# Mutating a minibinder against a Hymenobacter Hint domain-containing protein

The target was a Hedgehog/Intein (Hint) domain-containing protein from Hymenobacter, represented by a sequence that may cover only one domain.

Target sequence: MKHPTRFRQWHKHGTKGQMISDLKVGDTIATANGQQAVTLPDLKSTAFKQVHCLMLASGTQDMTGQEIYETDVVQVFWQPGATGPSYFAYVFFDPARGFVLRNAQDVPLAAVPYKRIWANFYAEPHWRRQFEHHARFIEDHWA

The binder was an 80-residue helical miniprotein.

Starting design: MTEEEKEKEFKRLVEELQELAAEYQRTKDEGRPVSDELFRRSNEVQHLLPYYLVVLGLKPSAESKEKLQESLNTIDRVLS

A model of the two together, with the target as the first chain:
């Protein structure tokens, strides 16, 4: 599995924040210790990503054409057309299997055709709480 | 996991979803909001079903498909 090299960052400003998009390996981010270039080993580290609120780009678009990122909450529809019954899961990057939709089990993100981005764990933290039972996210670093 | 085990667990999950759908209907009939626990478990079960269908490749019986669709329609109606 080829490791993703594009990412975005959530910049915390107290109770507010801003999503900084279109970052890639080699770009700098602001950290508590100043500016830091992000390396591929940094992006392979779950702890590093969670401390600095980094989210890998999945390379998969939702049904509206928006790219899905690690930690996005995705609404999945049972039928085409963004109508009818649906459920929610979140996006996790598994180094062995790639991007998956995670809840009680993992389903490959690309195998689920009818989906749209609904929320993100950083921008809408109340959605993260809906998945805490199954979240393998290091919660102490991002909340 | 044998094919027989997959089918048995899928049927159990469909039955669980039927029970959850009935609880959704009860909350609506009684004028109560859907609880976080009900919502969470519904999402878990609805996610597990595609795991069996997509990842494990199970082909469900017509009876299971009908029960699944009815339960999904109930939940959708209550939530809409």
């Amino acid at each position: 599995m080829k490791h993703p090299t594009r990412f975005r960052q959530w910049h915390k400003h107290g109770t507010k924040g801003q999503m900084i998009s279109d970052l890639k390996v080699g770009d700098t981010i602001a950290t508590a210790n100043g500016q830091q270039a992000v390396t591929l080993p940094d992006l392979k580290s779950t702890a590093f990503k969670q401390v600095h609120c980094l989210m890998l780009a999945s390379g998969t678009q939702d049904m509206t054409g928006q790219e899905i990122y690690e930690t996005d909450v995705v609404q999945v529809f049972w039928q085409p057309g963004a109508t009818g019954p649906s459920y929610f899961a979140y996006v996790f990057f598994d180094p062995a299997r790639g991007f998956v939709l995670r809840n009680a089990q993992d389903v490959p993100l690309a195998a689920v055709p009818y989906k749209r981005i609904w929320a993100n764990f950083y921008a809408e933290p109340h959605w993260r709480r809906q998945f805490e039972h199954h979240a393998r996210f290091i919660e102490d670093h991002w909340a | 996991m044998t094919e027989e085990e997959k089918e048995k667990e899928f049927k159990r999950l469909v039955e669980e979803l039927q029970e959850l759908a009935a609880e959704y209907q009860r909350t609506k009939d009684e004028g109560r909001p859907v609880s976080d626990e009900l919502f969470r478990r519904s999402n878990e079960v609805q996610h597990l079903l595609p795991y069996y269908l997509v990842v494990l490749g199970l082909k469900p019986s017509a009876e299971s498909k009908e029960k699944l669709q009815e339960s999904l329609n109930t939940i959708d109606r209550v939530l809409s």

The site on the target combined strand residues (Y87, F88, L101, V107), loops (W78, G84, P85, N103 to Q105) and a helix bearing W127 and H134. The binder met it with helix 2, assisted by helix 3. All structures and binding outcomes described here were computed, and none was measured. In each round, a script mutated the working design, meaning the best design up to that point.

## Round 1: Q46V

Binder Q46, in helix 2, hydrogen-bonded to target W78 and lay against Y87. It was changed to valine. One would expect this variant to bind much more weakly than the working design, and it was discarded.

Valine touched both aromatic residues but could not form the side-chain hydrogen bond, and binder H47 lost its bond to the target's L101 backbone. A short side chain branched at the β-carbon may have fitted this spot poorly.

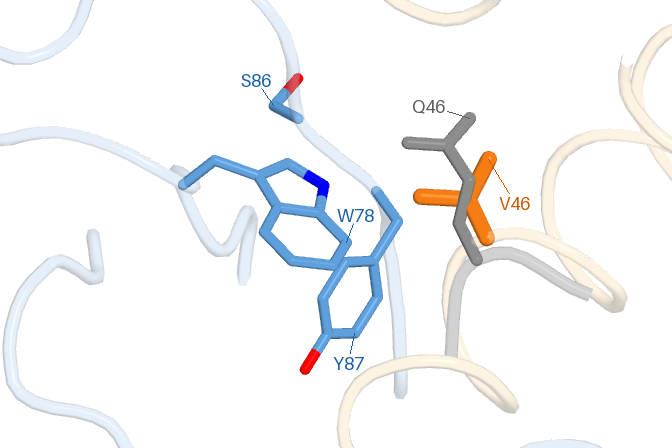
Q46V beside target W78, S86 and Y87, with the old side chain in gray, the new one in orange and target residues in blue, as in all close-ups. Here and below, any dashes link polar atoms that lie close in one sampled model; the discussion ignores those that don't recur across predictions.

## Round 2: F39M and Y51V

In helix 2, binder F39 rested on target F88 and W127, and Y51 on Q105. Given F39M and Y51V, the variant was expected to fall far short of the working design in binding, and it was set aside.

No reliable bound arrangement emerged. Removing aromatic rings from both ends of the helix's binding face plausibly cost too much buried surface, although the two effects could not be separated.

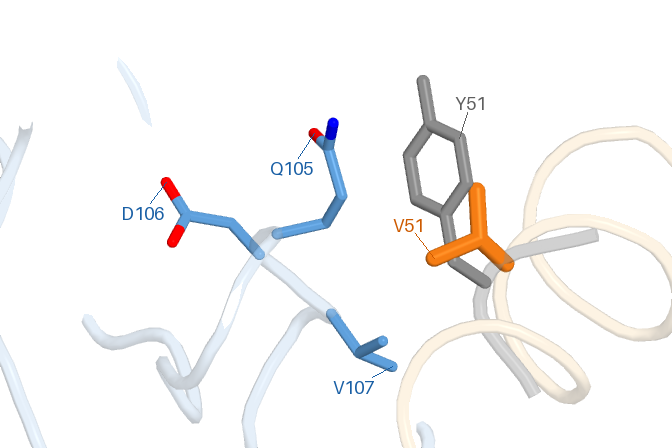
Y51V near target Q105, D106 and V107.

## Round 3: N43S and E44R

Binder N43 contacted target Y87 and F88 and hydrogen-bonded to the F88 backbone, while its neighbor E44 touched A104 and hydrogen-bonded to H134. Against the working design, the N43S/E44R variant lost heavily on predicted affinity and was dropped.

Its position on the target was uncertain. Serine may have been too short to reach the backbone, or the long, positive arginine may have been unsuitable beside H134.

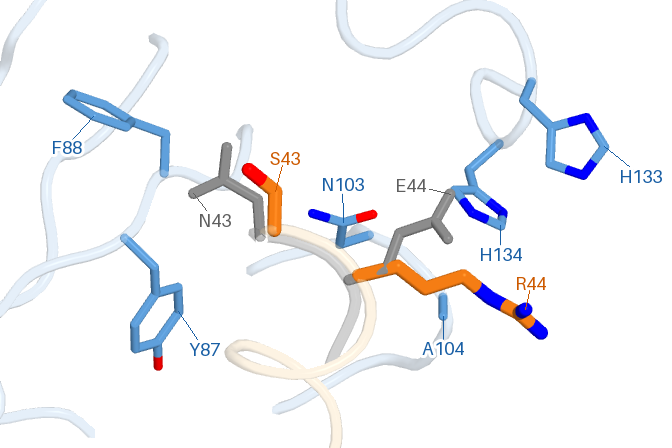
N43S and E44R, laid onto the earlier design's pose, with target Y87, F88, N103, A104, H133 and H134.

## Round 4: Q46Y

Binder Q46, with its hydrogen bond to target W78 and contact with Y87, was changed to tyrosine. Once this mutation was made, the predicted interaction was strengthened, and the variant became the working design.

Y46 lay against target W78, P85 and S86 and had a backbone hydrogen bond with W78. Binder H47 gained contact with A104 but lost L101, and E44 lost A104. The broad ring probably more than compensated by covering the tryptophan and proline. Because H47 gave up its L101 bond here too, that loss alone was unlikely to explain round 1.

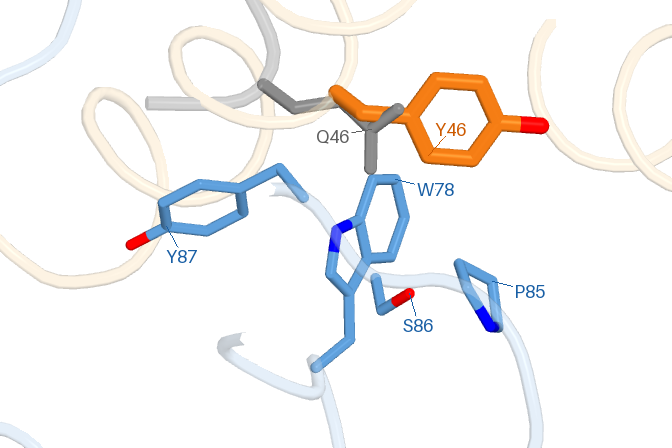
Q46Y with target W78, P85, S86 and Y87.

## Round 5: Y46Q and P50Y

Binder Y46, lying against target W78, P85 and S86, was returned to glutamine. One helical turn along, P50, which touched only W78, became tyrosine. One would expect this variant to bind more tightly than the working design, which it replaced.

Y50 reached target V76, W78, Y87, V107 and V112. Q46 resumed its original contacts, and binder H47 hydrogen-bonded to Y87 and again to the L101 backbone. Since the variant differed from the start only by P50Y, the predicted gain over the start belonged to that mutation. Tyrosine probably filled a hydrophobic hollow that proline left open, and removing proline may also have steadied the helix.

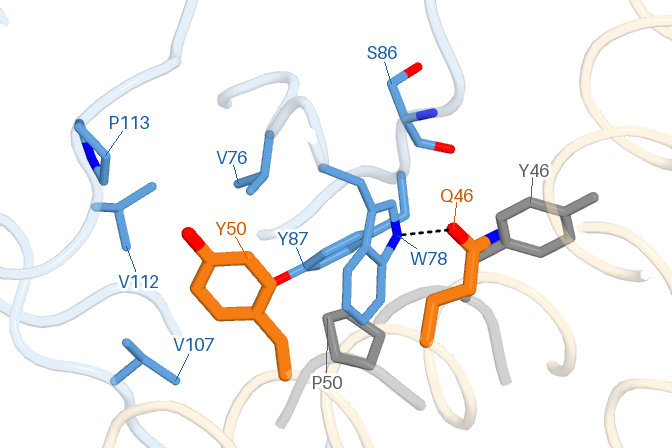
P50Y and Y46Q with target V76, W78, S86, Y87, V107 and V112.

## Round 6: Y50L

Binder Y50, nestled among target V76, W78, Y87, V107 and V112, was changed to leucine. Given Y50L, the variant was expected to roughly equal the working design in binding, and tyrosine was retained.

Leucine kept W78, Y87 and V112 but no longer reached V76 or V107. This suggested that a sizable hydrophobic side chain sufficed, with or without a ring.

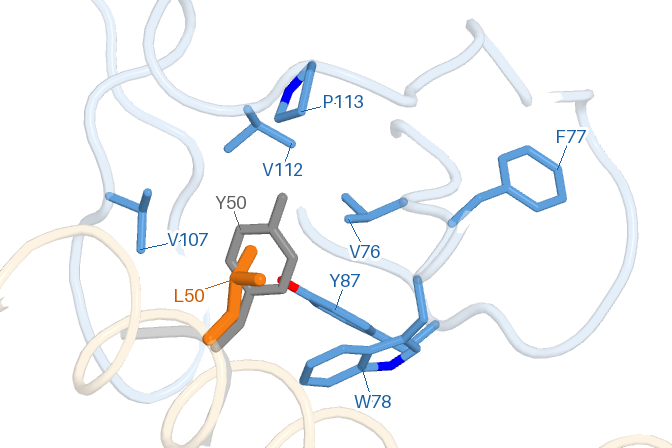
Y50L with target V76, W78, Y87, V107 and V112.

## Round 7: N43W and H47W

Binder N43 hydrogen-bonded to the target's F88 backbone. H47 sat among Y87, L101, N103, Q105 and V107, bonding to Y87 and to the backbone of L101 and Q105. Both became tryptophan. Against the working design, this variant lost by a wide margin on predicted affinity and was rejected.

It could not be placed on the target with confidence. The bulky indoles probably crowded the polar center of the interface, though either alone might have been responsible.

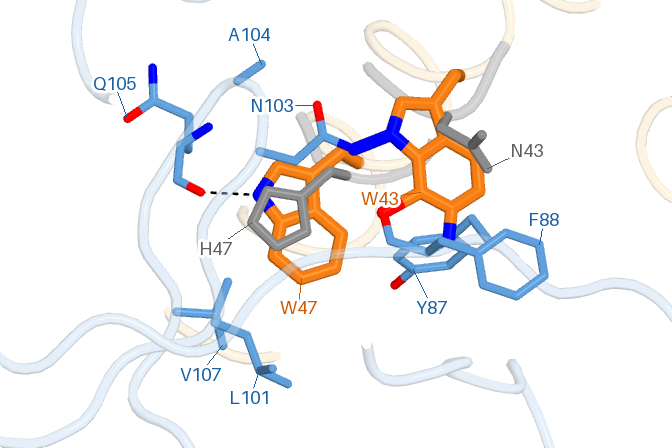
H47W and N43W with target Y87, F88, L101, N103, Q105 and V107.

## Round 8: Q46M and H47N

Binder Q46, bonded to target W78, became methionine, and H47, bonded to Y87 and the L101 and Q105 backbone, became asparagine. With both mutations made, the predicted interaction was essentially preserved, and the working design was kept.

M46 touched only Y87. N47 contacted Y87 and N103 and hydrogen-bonded to the backbone of A104 and Q105, so a compact amide apparently could take over the role of engaging that loop. The W78 hydrogen bond was dispensable, at least in this pairing.

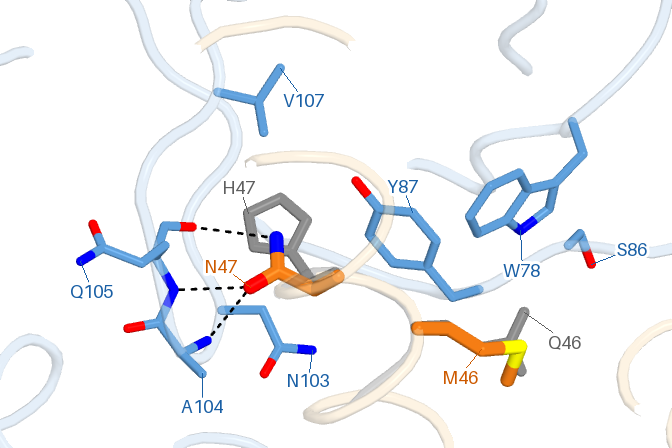
H47N and Q46M with target W78, Y87, N103, A104 and Q105.

## Round 9: Q46I

Isoleucine replaced binder Q46, which bonded to target W78 and leaned on Y87. One would expect the Q46I variant to bind more weakly than the working design, and it was not adopted.

I46 touched W78 and Y87, while binder H47 lost its contact and bond with L101. Valine and isoleucine both branch at the β-carbon, whereas glutamine, methionine and tyrosine do not. Bulk close to the helix backbone was therefore a likelier problem than hydrophobicity.

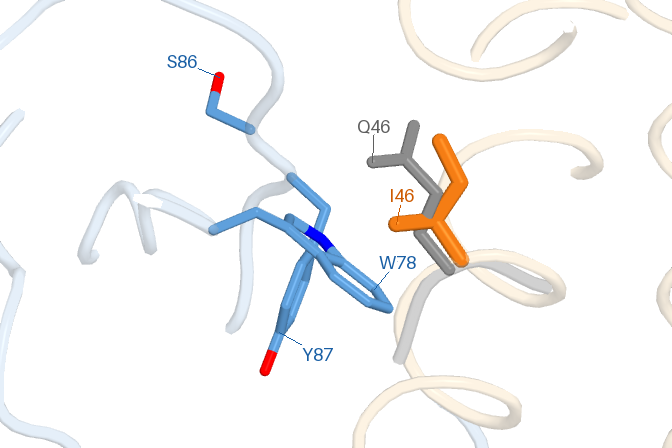
Q46I with target W78, S86 and Y87.

## Round 10: V54T

Binder V54, in helix 2, only grazed target A111. Given V54T, the variant was expected to bind about as well as the working design, which stayed in place.

Threonine merely brushed V107. Exchanging a methyl for a hydroxyl probably mattered little at the rim of the interface.

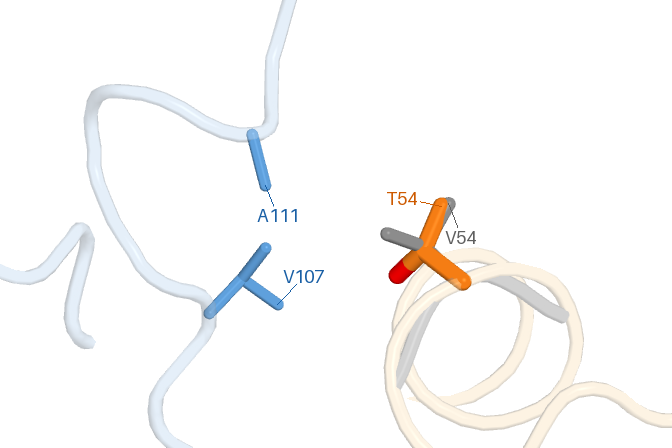
V54T near target V107 and A111.

## Round 11: F39Y

Binder F39, set against target F88, W127 and Q130, was changed to tyrosine. Against the working design, the F39Y variant lost badly on predicted affinity and was discarded.

No dependable complex was obtained, leaving no contacts to explain the result. The added hydroxyl may have lacked room or a bonding partner in this aromatic patch. Together with round 2, this suggested a narrow preference for phenylalanine.

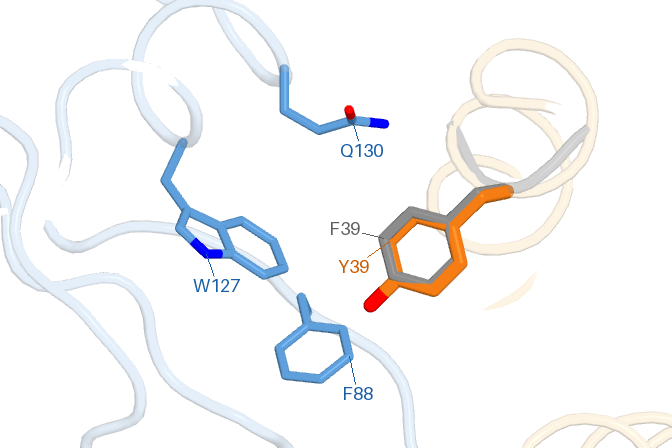
F39Y, laid onto the earlier design's pose, with target F88, W127 and Q130.

## Round 12: L56K and D76E

Binder L56, in helix 2, had no consistent target contact, and D76, in helix 3, touched target G84 and P85. Once L56K and D76E were made, the predicted interaction remained much as in the working design, and neither was carried forward.

K56 likewise stayed clear of the target. The longer E76 added a hydrogen bond to the G84 backbone, and binder R40 formed one with H133. These peripheral bonds may have offered little advantage over bonds to water.

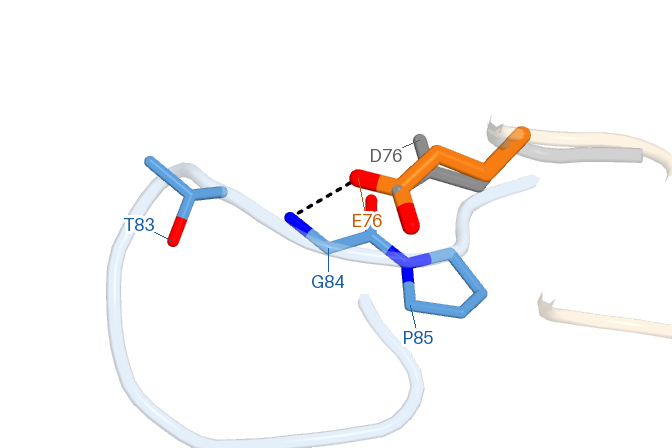
D76E beside target T83, G84 and P85.

## Round 13: L49F

Binder L49, in helix 2, lay against target W78 and was changed to phenylalanine. One would expect this variant to bind less tightly than the working design, so leucine stayed.

F49 still touched W78, but binder Q46 lost both its W78 bond and its Y87 contact, and H47 lost its bond to Y87. The larger ring may have disturbed the fit of its neighbors without reaching any new target surface itself.

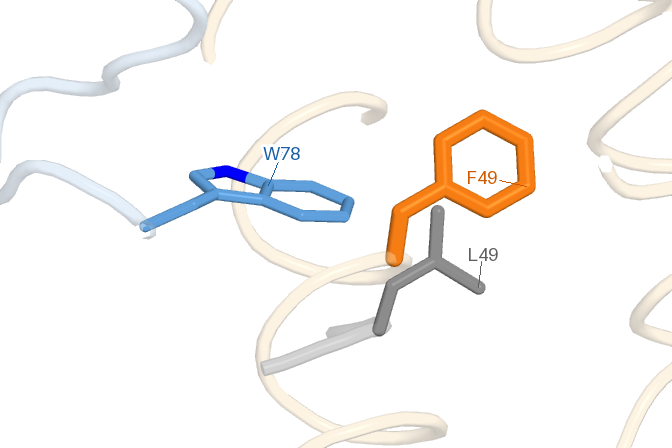
L49F against target W78.

## Round 14: L72I

Binder L72, in helix 3, contacted target W78 and P85. Given L72I, the variant was expected to roughly match the working design in binding, and it was not retained.

Isoleucine kept both contacts, while binder Q46 came to rest against W78 and L49 lost touch with it. Either aliphatic shape seemed adequate to cover these nonpolar rings.

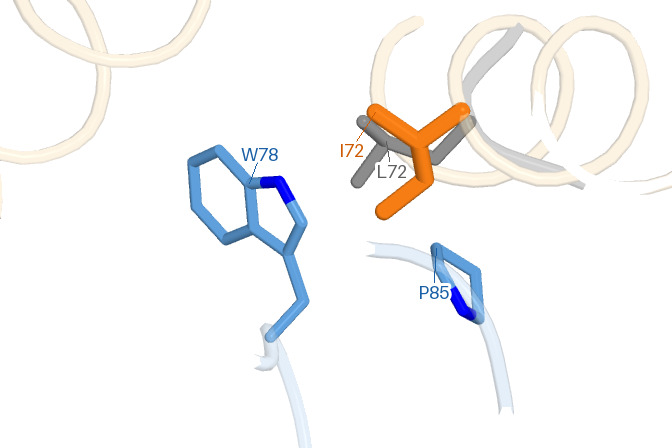
L72I with target W78 and P85.

## Round 15: L49I

Binder L49, beside target W78, was changed to isoleucine. Against the working design, this variant approximately tied on predicted affinity, and the design was left unchanged.

I49 maintained the W78 contact, although binder L68 lost its own. Set beside round 13, this suggested that size mattered more than branching at position 49.

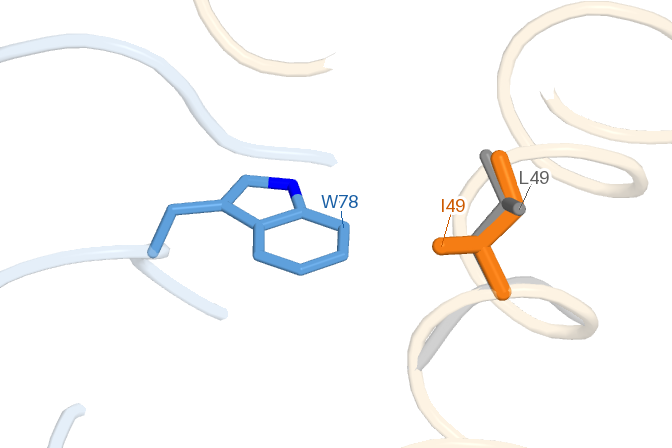
L49I against target W78.

## Round 16: D76T

Threonine replaced binder D76, which touched target G84 and P85. Once D76T was made, the predicted interaction was largely preserved, and the working design stood.

T76 touched only P85, and binder Q69 gained a hydrogen bond to target Q79. The negative charge at this edge position appeared unnecessary.

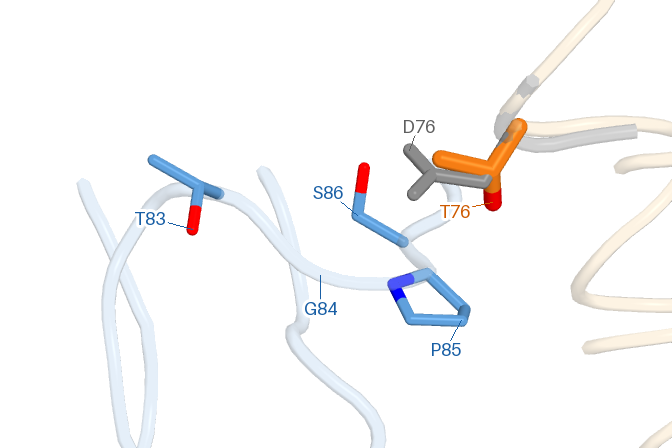
D76T near target T83, G84, P85 and S86.

## Round 17: E44L

Binder E44, which touched target A104 and hydrogen-bonded to H134, was changed to leucine. One would expect this variant to bind about as tightly as the working design, and it was not taken forward.

L44 rested on N103 and H134, so nonpolar contact may have offset the lost hydrogen bond. Losing that bond was thus unlikely to explain round 3 by itself.

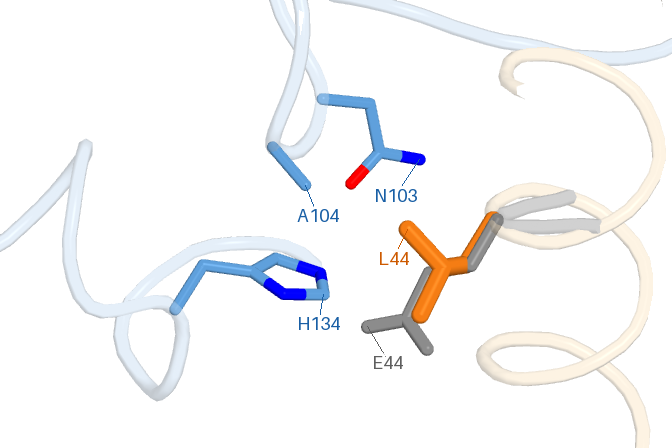
E44L with target N103, A104 and H134.

## The final design and the target's preferences

The best design overall came from round 5 and differed from the start only by P50Y. It was predicted to bind far better than the starting design, with a confidently modelled interface.

Final design: MTEEEKEKEFKRLVEELQELAAEYQRTKDEGRPVSDELFRRSNEVQHLLYYYLVVLGLKPSAESKEKLQESLNTIDRVLS

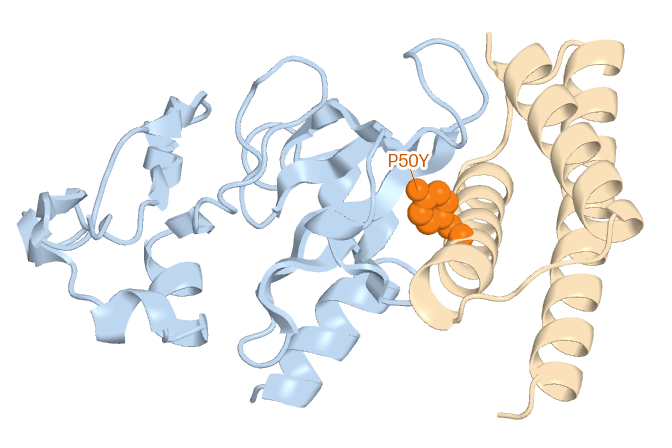
The whole final complex, with the target in pale blue, the binder in pale orange and the side chain that differs from the start as orange spheres.

The predictions favored a helix with hydrophobic anchors flanking a polar center. Binder position 50 did best with tyrosine or leucine against target W78, Y87 and V112, and position 39 with phenylalanine against F88 and W127. Between them, compact polar side chains bonded to the target backbone: asparagine at 43 and histidine at 47, or asparagine at 47 when paired with M46. Position 46 accepted glutamine, and tyrosine improved on it in the P50 background, but tyrosines at both 46 and 50 were never tested together. Leucine or isoleucine at 49 and 72 suited the surface of W78, while positions 44, 54, 56 and 76 tolerated some change without predicted gain.

The predictions disfavored β-branched residues at 46, tyrosine at 39, phenylalanine at 49 and keeping proline at 50. They also argued against the pairs F39M/Y51V, N43S/E44R and N43W/H47W, whose individual contributions remained unresolved.